Interface mutations in an antibody Fv designed against a phenylalanine--tRNA ligase domain

The target is the tRNA-binding domain of the phenylalanine--tRNA ligase beta subunit from Rickettsia bellii.

Target sequence: AADLQKFEVAYIVSTKPHPSADKLKICEVETKNGNLQIVCGASNARAGIKVVLANIGVEIPNGKFKIKESNIRGEKSCGMLCSEEELFLASESEGIIELPEDAVVGEPFT

Starting Fv sequence: VH: QVQLVQSGAEVKKPGASVKVSCKAFGYTFTEHILHWVRQAPGQGLEWVGWIDPEDGETNYAQKFQGRVTMTRDTSISTAYMELSRLRSDDTAVYYCARIYGSYEFLPIWGQGTMVTVSS VL: DIQMTQSPSSVSASVGDRVTIACRASESILDDVNWYQQRPGKAPQLLIYAADILMSGVPSRFSGSGSGTDFTLTINSLQPEDFATYYCQQNLTDPLTFGGGTKLEIK

Folding the sequences together gives this model.
């Protein structure tokens, strides 16, 4: 099973459309170490939700790759916002995980 | 666990059409864009296009514009690529492949479907 | 469209050798290069994304480097299973484009 404590509770502060890819959004994400830019393709990504963040260096259990600070269609992405499928919490899921309002930003996801 | 299973080999005459299927297993079909890539015998990889299964939006390489149609049936988690007015240089293995989230690398490929166009 | 020029088109090498494969983009693509291995009769397998990050399970004898327009894939100490064809691929913009391939053959 994945070690879920390696993932962080984060908060989407704002989103804007990706300038060159209409299926993607550029998210400003509040984390324990300040705000990060993260490119996300999930339809439910929006301001005001708490999410599960894979920081740089974290391995994605389902995809079997580690997160790198990278460029996605020319926009910097400093992490990944995870779905239940990606964390092996469900065999199928829609969009990224939306956490309850009482989840604490910056704490490990448990 | 995640896999893409394609339909079987096809032999066609010039001028005909072929429709290749790609059935998805082990993930939510509508959440990930599928790409189609072909490979002529002894040749390299050539991108054909992609389809977003959520809304059916497509993007095709210019050389296939007007001859290729990509569709999907979300009720059976299956994507299709149809290529019309076939000619001998369309002989190739056709692959479907899935991206991973917002990353556009292709970690998951179908087994390929050989399409042979011969007179 | 972004052209990916791959060299050499073929390499003959022995088990234990070090091989370097080059890929040049026609314009800057930052680090948006992926590398694939294809064994005869099989679908390509992704080895490296973002120029230099190995997928999990890929042996550490594989490495990638480069940014901008010039990229390399290096295989240290070739093993019998490494004899295959290798492709680079850019994914900065559509159409996605692949290098012409490098066939690695046993000497």
């Amino acid at each position: 099973a994945a070690d879920l404590q390696k993932f962080e509770v984060a908060y989407i502060v704002s989103t804007k459309p990706h300038p060159s890819a209409d299926k993607l959004k550029i998210c400003e994400v509040e984390t324990k170490n300040g705000n990060l830019q993260i490119v996300c393709g999930a339809s439910n990504a929006r301001a005001g939700i708490k999410v599960v963040l894979a920081n740089i260096g974290v391995e994605i259990p389902n995809g079997k790759f580690k997160i790198k600070e990278s460029n996605i269609r020319g926009e910097k992405s400093c992490g990944m916002l995870c779905s239940e499928e990606e964390l092996f919490l469900a065999s199928e899921s829609e969009g990224i995980i939306e956490l309850p309002e009482d989840a604490v930003v910056g704490e490990p996801f448990t | 666990q995640v896999q893409l299973v394609q339909s079987g080999a096809e032999v066609k005459k010039p001028g005909a059409s072929v429709k290749v299927s790609c059935k998805a297993f082990g993930y939510t079909f509508t959440e990930h864009i599928l790409h189609w890539v072909r490979q002529a015998p002894g040749q390299g990889l050539e991108w054909v296009g992609w389809i977003d299964p959520e809304d059916g939006e497509t993007n095709y390489a210019q050389k296939f514009q007007g001859r290729v149609t990509m569709t999907r049936d979300t009720s059976i988690s299956t994507a299709y690529m149809e290529l019309s007015r076939l000619r001998s240089d369309d002989t190739a293995v056709y692959y479907c492949a899935r991206i991973y989230g917002s990353y556009e690398f292709l970690p998951i490929w179908g087994q390929g479907t050989m399409v042979t166009v011969s007179s | 469209d972004i052209q990916m020029t791959q060299s050499p088109s073929s390499v003959s090498a022995s088990v234990g050798d070090r091989v370097t494969i080059a890929c040049r983009a026609s314009e800057s693509i930052l680090d948006d290069v992926n590398w694939y291995q294809q064994r005869p009769g099989k679908a390509p397998q992704l080895l490296i994304y973002a120029a230099d990050i190995l997928m999990s399970g890929v042996p550490s004898r594989f490495s990638g480097s480069g940014s901008g327009t010039d990229f390399t894939l290096t295989i240290n100490s070739l093993q019998p299973e490494d004899f295959a064809t290798y492709y680079c691929q850019q994914n900065l913009t559509d159409p996605l484009t692949f290098g012409g391939g490098t066939k690695l053959e046993i000497k």

All structures, and every gain, loss or tie described here, are computed rather than measured.

The first variant combines H:G101R and H:Y103F in CDR-H3 (H: and L: mark the binder's heavy and light chains, each numbered sequentially; target residues have no prefix). H:G101 has no consistent partner, while H:Y103 lies against F65, I67 and I72. This form is predicted to grip the target less tightly. H:R101 contacts G41 and A42 and pairs with E86, and H:F103 exchanges I72 for M80. Nearby H:Y100 loses I60 and G63, a rearrangement that may outweigh the new salt bridge.

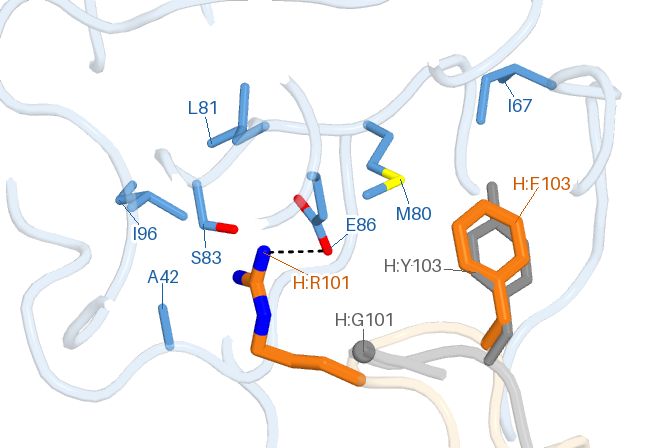
H:G101R and H:Y103F are shown with A42, I67, M80 and E86, with old side chains gray, new ones orange and target residues blue. Throughout, dashed lines are the polar contacts of just the one model drawn; a bond that most other predictions lack is treated as absent in the text.

H:Y100F, made with L:T93S, alters a ring that contacts I60, G63, F65, M80 and E86 and hydrogen-bonds to the G63 backbone. L:T93 only grazes R73. The variant is predicted to perform on par with the starting design. H:F100 loses the hydrogen bond but keeps the packing and adds N62, and L:S93 stays peripheral, so the hydroxyl appears dispensable.

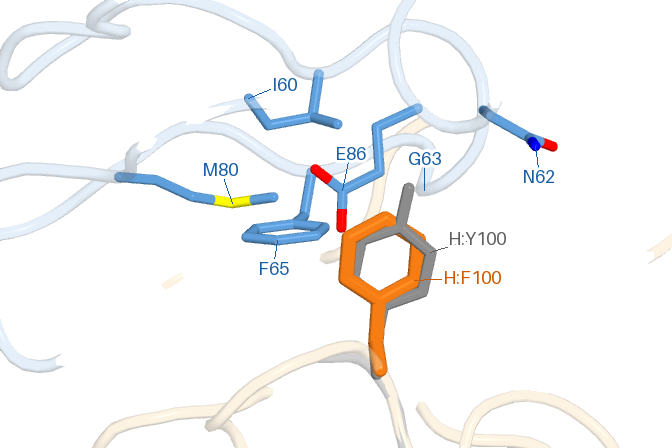
H:Y100F is shown with I60, G63, F65 and M80.

H:D52E and L:D94Y replace aspartates that form salt bridges with K23 and R73, respectively. The binder's modelled hold is far weaker. No reliable pose emerges, so the new contacts are unknown. Lengthening one acid and removing the other may disturb both charge pairs.

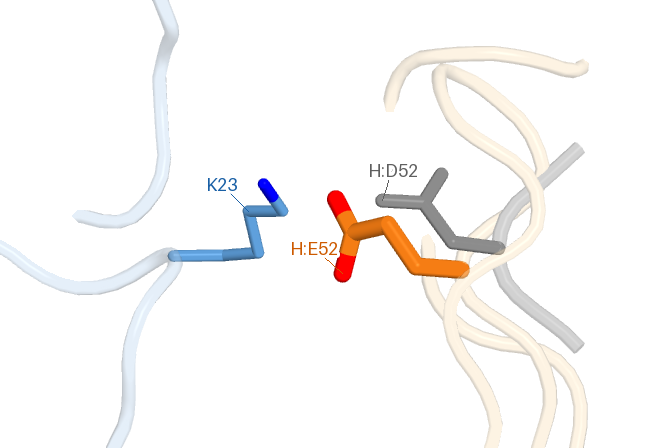
H:D52E is shown with K23.

H:Y100F and H:Y103F remove the hydroxyls from both CDR-H3 tyrosines that rest on F65. The computed interface is slightly less stable. Both rings keep their packing, adding N62 and M80 respectively, but H:S102 loses its packing against V39 and L:L92 leaves R73. Since H:Y100F is tolerated in the second variant, H:Y103F is the likelier cause.

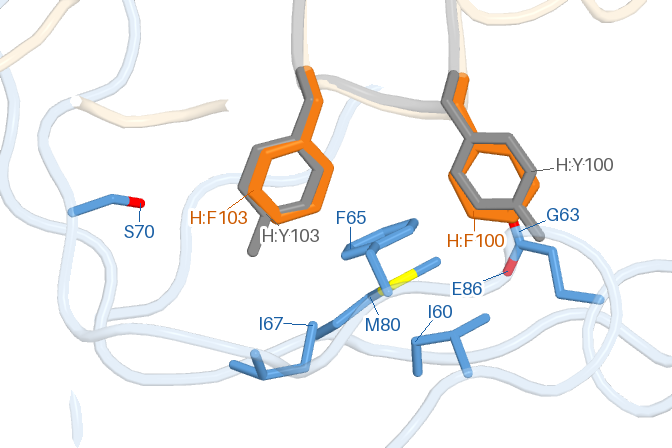
H:Y100F and H:Y103F are shown with I60, F65, I67 and M80.

H:E31M is paired with L:T93S, again at the fringe of R73. H:E31 lies against E94 and hydrogen-bonds to the G95 backbone. Predicted affinity is similar to that of the start. Methionine keeps the E94 contact without the hydrogen bond, and L:S93 adds nothing. Removing an acid from beside E94 may offset the lost bond.

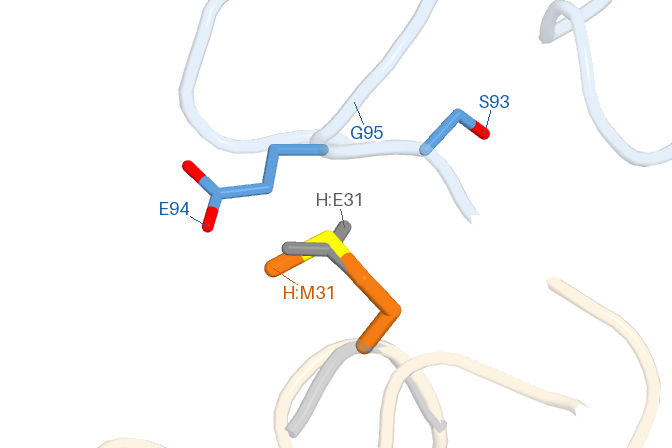
H:E31M is shown with S93, E94 and G95.

H:T28K and L:Y49D come next. H:T28 hydrogen-bonds to E85 and the S93 backbone, while framework residue L:Y49 covers F65 and bonds to the K66 and K68 backbone. This form is predicted to grip far less tightly, and it cannot be placed reliably on the target. Lysine is probably too long to reproduce the threonine's bonds, and aspartate lacks the tyrosine's ring, but their effects cannot be separated.

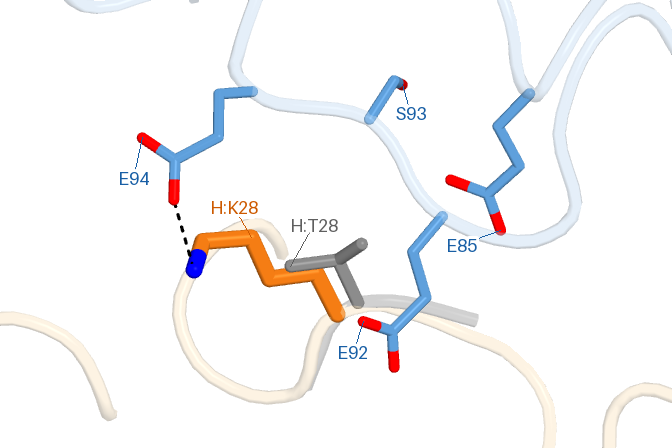
H:T28K is shown with E85, E92, S93 and E94.

The seventh variant carries H:E57D, H:Y100F, L:D32S and L:N91D. H:E57 pairs with K23 but sits near the like-charged D22, and H:Y100 occupies the F65 patch. L:D32 skims N71, R73 and G74, and L:N91 skims R73. The variant is predicted to perform slightly better and becomes the best design so far, with all four mutations carried forward. H:D57 keeps K23 while avoiding D22, and L:S32 bonds to the N71 backbone. H:F100 retains I60, F65 and M80, and L:D91 remains marginal. Reduced repulsion and the new bond may narrowly outweigh hydrogen bonds lost at L:Y49 and L:S56.

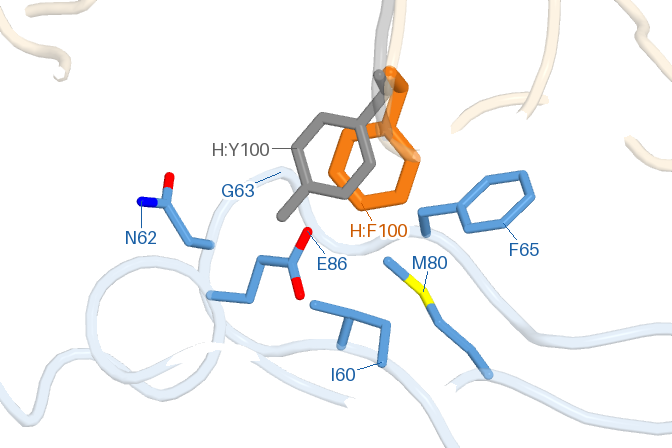
H:Y100F is shown with I60, F65, M80 and E86.

H:F100Y, H:G101F, H:Y103M and L:L92E are made on this background. H:F100 and H:Y103 share F65, with H:Y103 also reaching I72; H:G101 grazes M80, and L:L92 rests on R73. The modelled interface is less stable. H:Y100 bonds to the N62 and G63 backbone, H:F101 fills space around G41, A42 and E86, and L:E92 bonds to N71. However, H:M103 makes only faint contact, and H:T28 and H:E31 lose their bonds to E85 and G95. Losing the ring at H:103 and disturbing CDR-H1 plausibly cost more than the additions return.

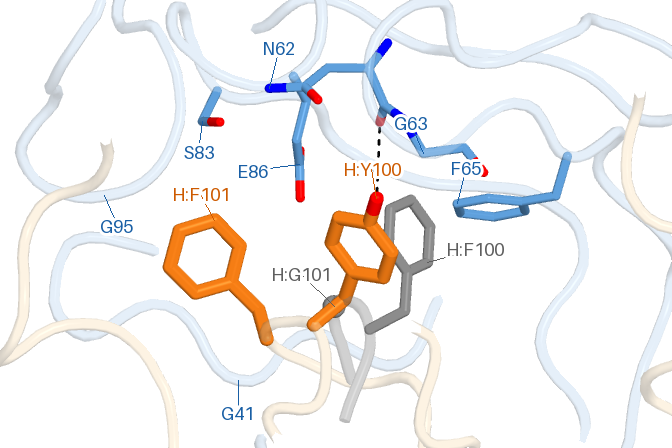
H:F100Y and H:G101F are shown with G41, N62, F65 and E86.

The next variant combines H:E31N, L:S56Y, L:D91Q and L:T93W. H:E31 contacts E94 and G95, L:S56 contacts K64, and the two CDR-L3 residues brush R73. Predicted affinity is far lower than for the best design so far. H:N31 bonds to E85 and the S93 backbone, L:Y56 adds a backbone bond to K64, L:Q91 stays marginal, and L:W93 meets S20 and R73. The tryptophan may crowd H:E104, which loses its packing against R73, but the contacts do not explain so large a drop.

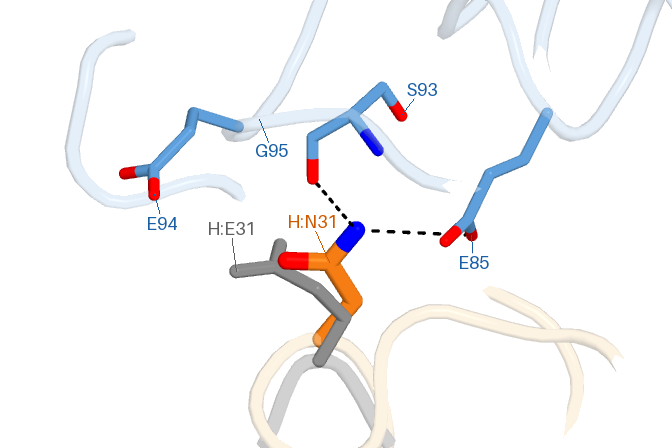
H:E31N is shown with E85, S93, E94 and G95.

L:L30S and L:L92F replace leucines that lie against N71 and R73, respectively. This form is predicted to grip slightly more tightly, and both mutations are carried forward. L:S30 hydrogen-bonds to N71 as L:D31 loses such a bond, and L:F92 settles on G74. The gain may come from the flat ring fitting against glycine, or from new bonds joining H:S102 to the G41 backbone and H:Y103 to S70.

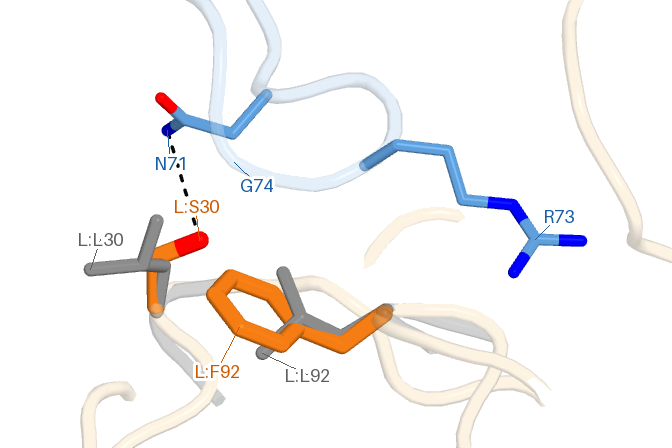
L:L30S and L:L92F are shown with N71, R73 and G74.

H:E31R and L:S30D change residues that hydrogen-bond to the G95 backbone and N71, respectively. The variant is expected to perform slightly worse than the best design so far. H:R31 bonds to S83 and forms salt bridges with E85 and E86. L:D30 still touches N71, but both it and L:S32 lose their hydrogen bonds there. These losses, with that of the G95 bond, may outweigh the new charge pairs.

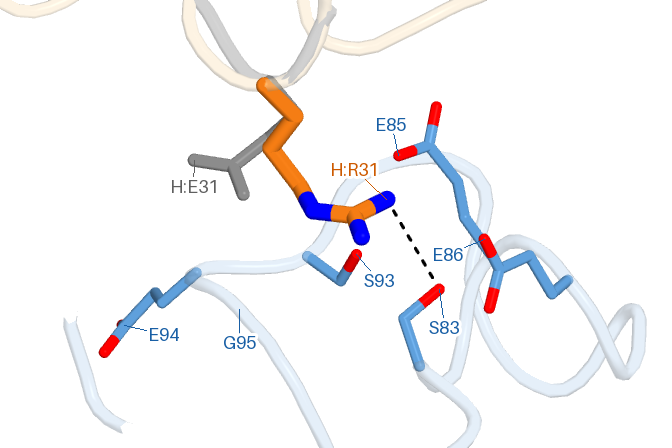
H:E31R is shown with S83, E85, E86 and E94.

H:T28L and L:D91W replace the threonine bonded to E85 and S93 and an aspartate at the edge of R73. The computed interface is less stable. H:L28 lies along E92, S93 and E94 without hydrogen bonds, and L:W91 reaches I72. Meanwhile H:S102 loses I72 and its G41 bond, and H:Y103 loses its S70 bond. Leucine probably suits the acidic loop poorly, and tryptophan may displace CDR-H3.

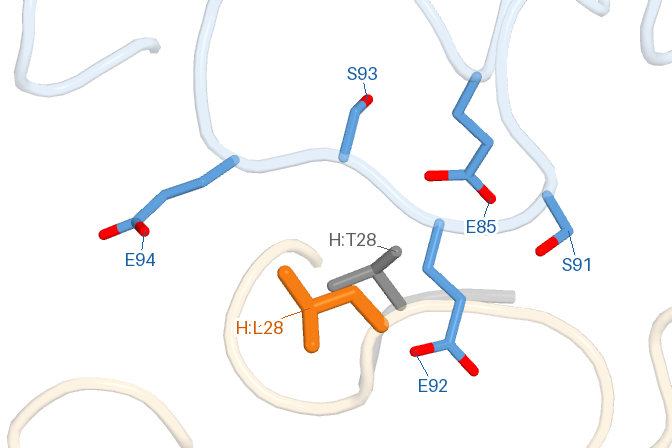
H:T28L is shown with E85, E92, S93 and E94.

H:G26N and L:D94Q alter a glycine with no regular partner and an aspartate paired with R73. The predicted hold is essentially unchanged, and the mutations are not kept. H:N26 scarcely reaches E85, and L:Q94 lies against R73 without a salt bridge. That bridge seems expendable, perhaps because H:E104 also pairs with R73.

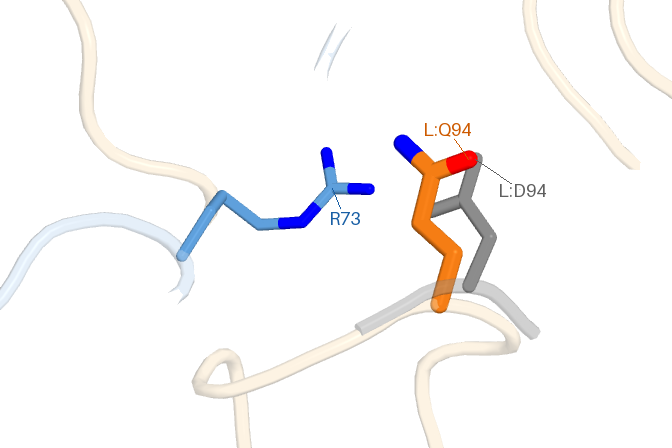
L:D94Q is shown with R73.

H:G101R and L:S30L replace a glycine grazing M80 and the serine bonded to N71. Predicted affinity is higher than for the best design so far, and both mutations are kept. H:R101 lies against G41 and A42 and pairs with E86, while L:L30 contacts N71 and G74. The arginine has the same partners in the first variant, which fares worse, so any benefit probably depends on context. Here H:Y103 is retained, and H:F100 gains contacts with G63 and E86. The restored leucine may also contribute.

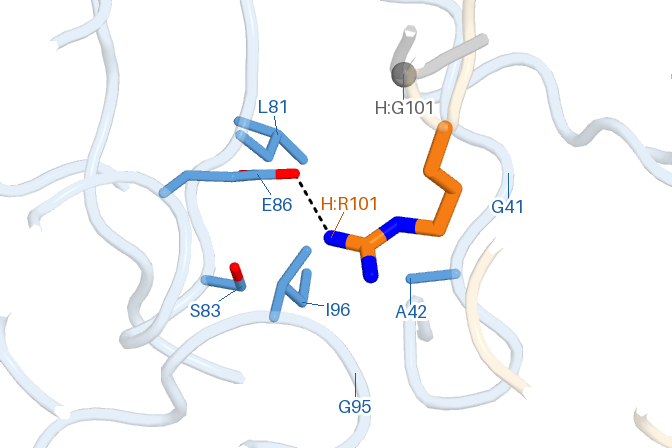
H:G101R is shown with G41, A42, S83 and E86.

This last variant is the best overall and is predicted to bind far better than the start, with a confidently modelled interface. It carries H:E57D, H:Y100F, H:G101R, L:D32S, L:N91D and L:L92F.

Final Fv sequence: VH: QVQLVQSGAEVKKPGASVKVSCKAFGYTFTEHILHWVRQAPGQGLEWVGWIDPEDGDTNYAQKFQGRVTMTRDTSISTAYMELSRLRSDDTAVYYCARIFRSYEFLPIWGQGTMVTVSS VL: DIQMTQSPSSVSASVGDRVTIACRASESILDSVNWYQQRPGKAPQLLIYAADILMSGVPSRFSGSGSGTDFTLTINSLQPEDFATYYCQQDFTDPLTFGGGTKLEIK

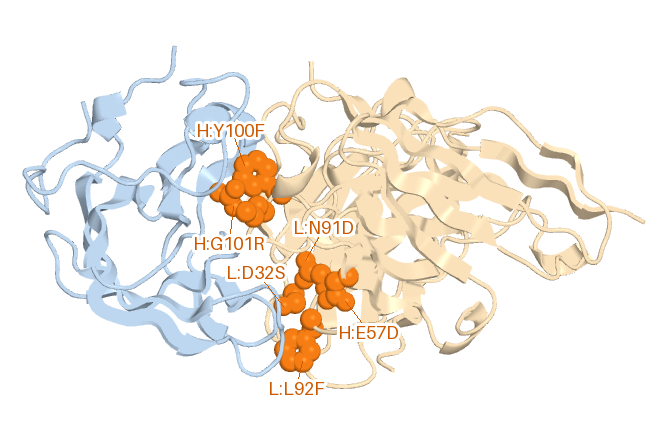
The final complex is shown with the target pale blue, the binder pale orange and side chains that differ from the start as orange spheres.

Because every variant combines mutations, preferences at single positions are inferences. The predictions favor an aromatic core of H:F100, H:Y103, H:F105 and L:Y49 on the hydrophobic patch around F65, with arginine at H:101 reaching E86 when H:F100 and H:Y103 accompany it. Around this core they favor acids facing the target's basic residues: aspartates at H:52, H:55 and H:57 for K23, aspartates at L:31 and L:52 for K68, and H:E104 for R73. Small hydroxyl side chains suit H:28 and L:32, and hydrophobic ones at L:30 and L:92 suit the loop around N71 and G74.

The predictions tolerate methionine at H:31, serine at L:93 and glutamine at L:94. They disfavor variants that replace H:Y103, H:T28 or L:Y49, put tryptophan at L:91 or L:93, or combine a longer acid at H:52 with tyrosine at L:94. Extra contacts, even salt bridges, are not expected to help reliably when they come at the expense of the aromatic core or the hydrogen bonds around it.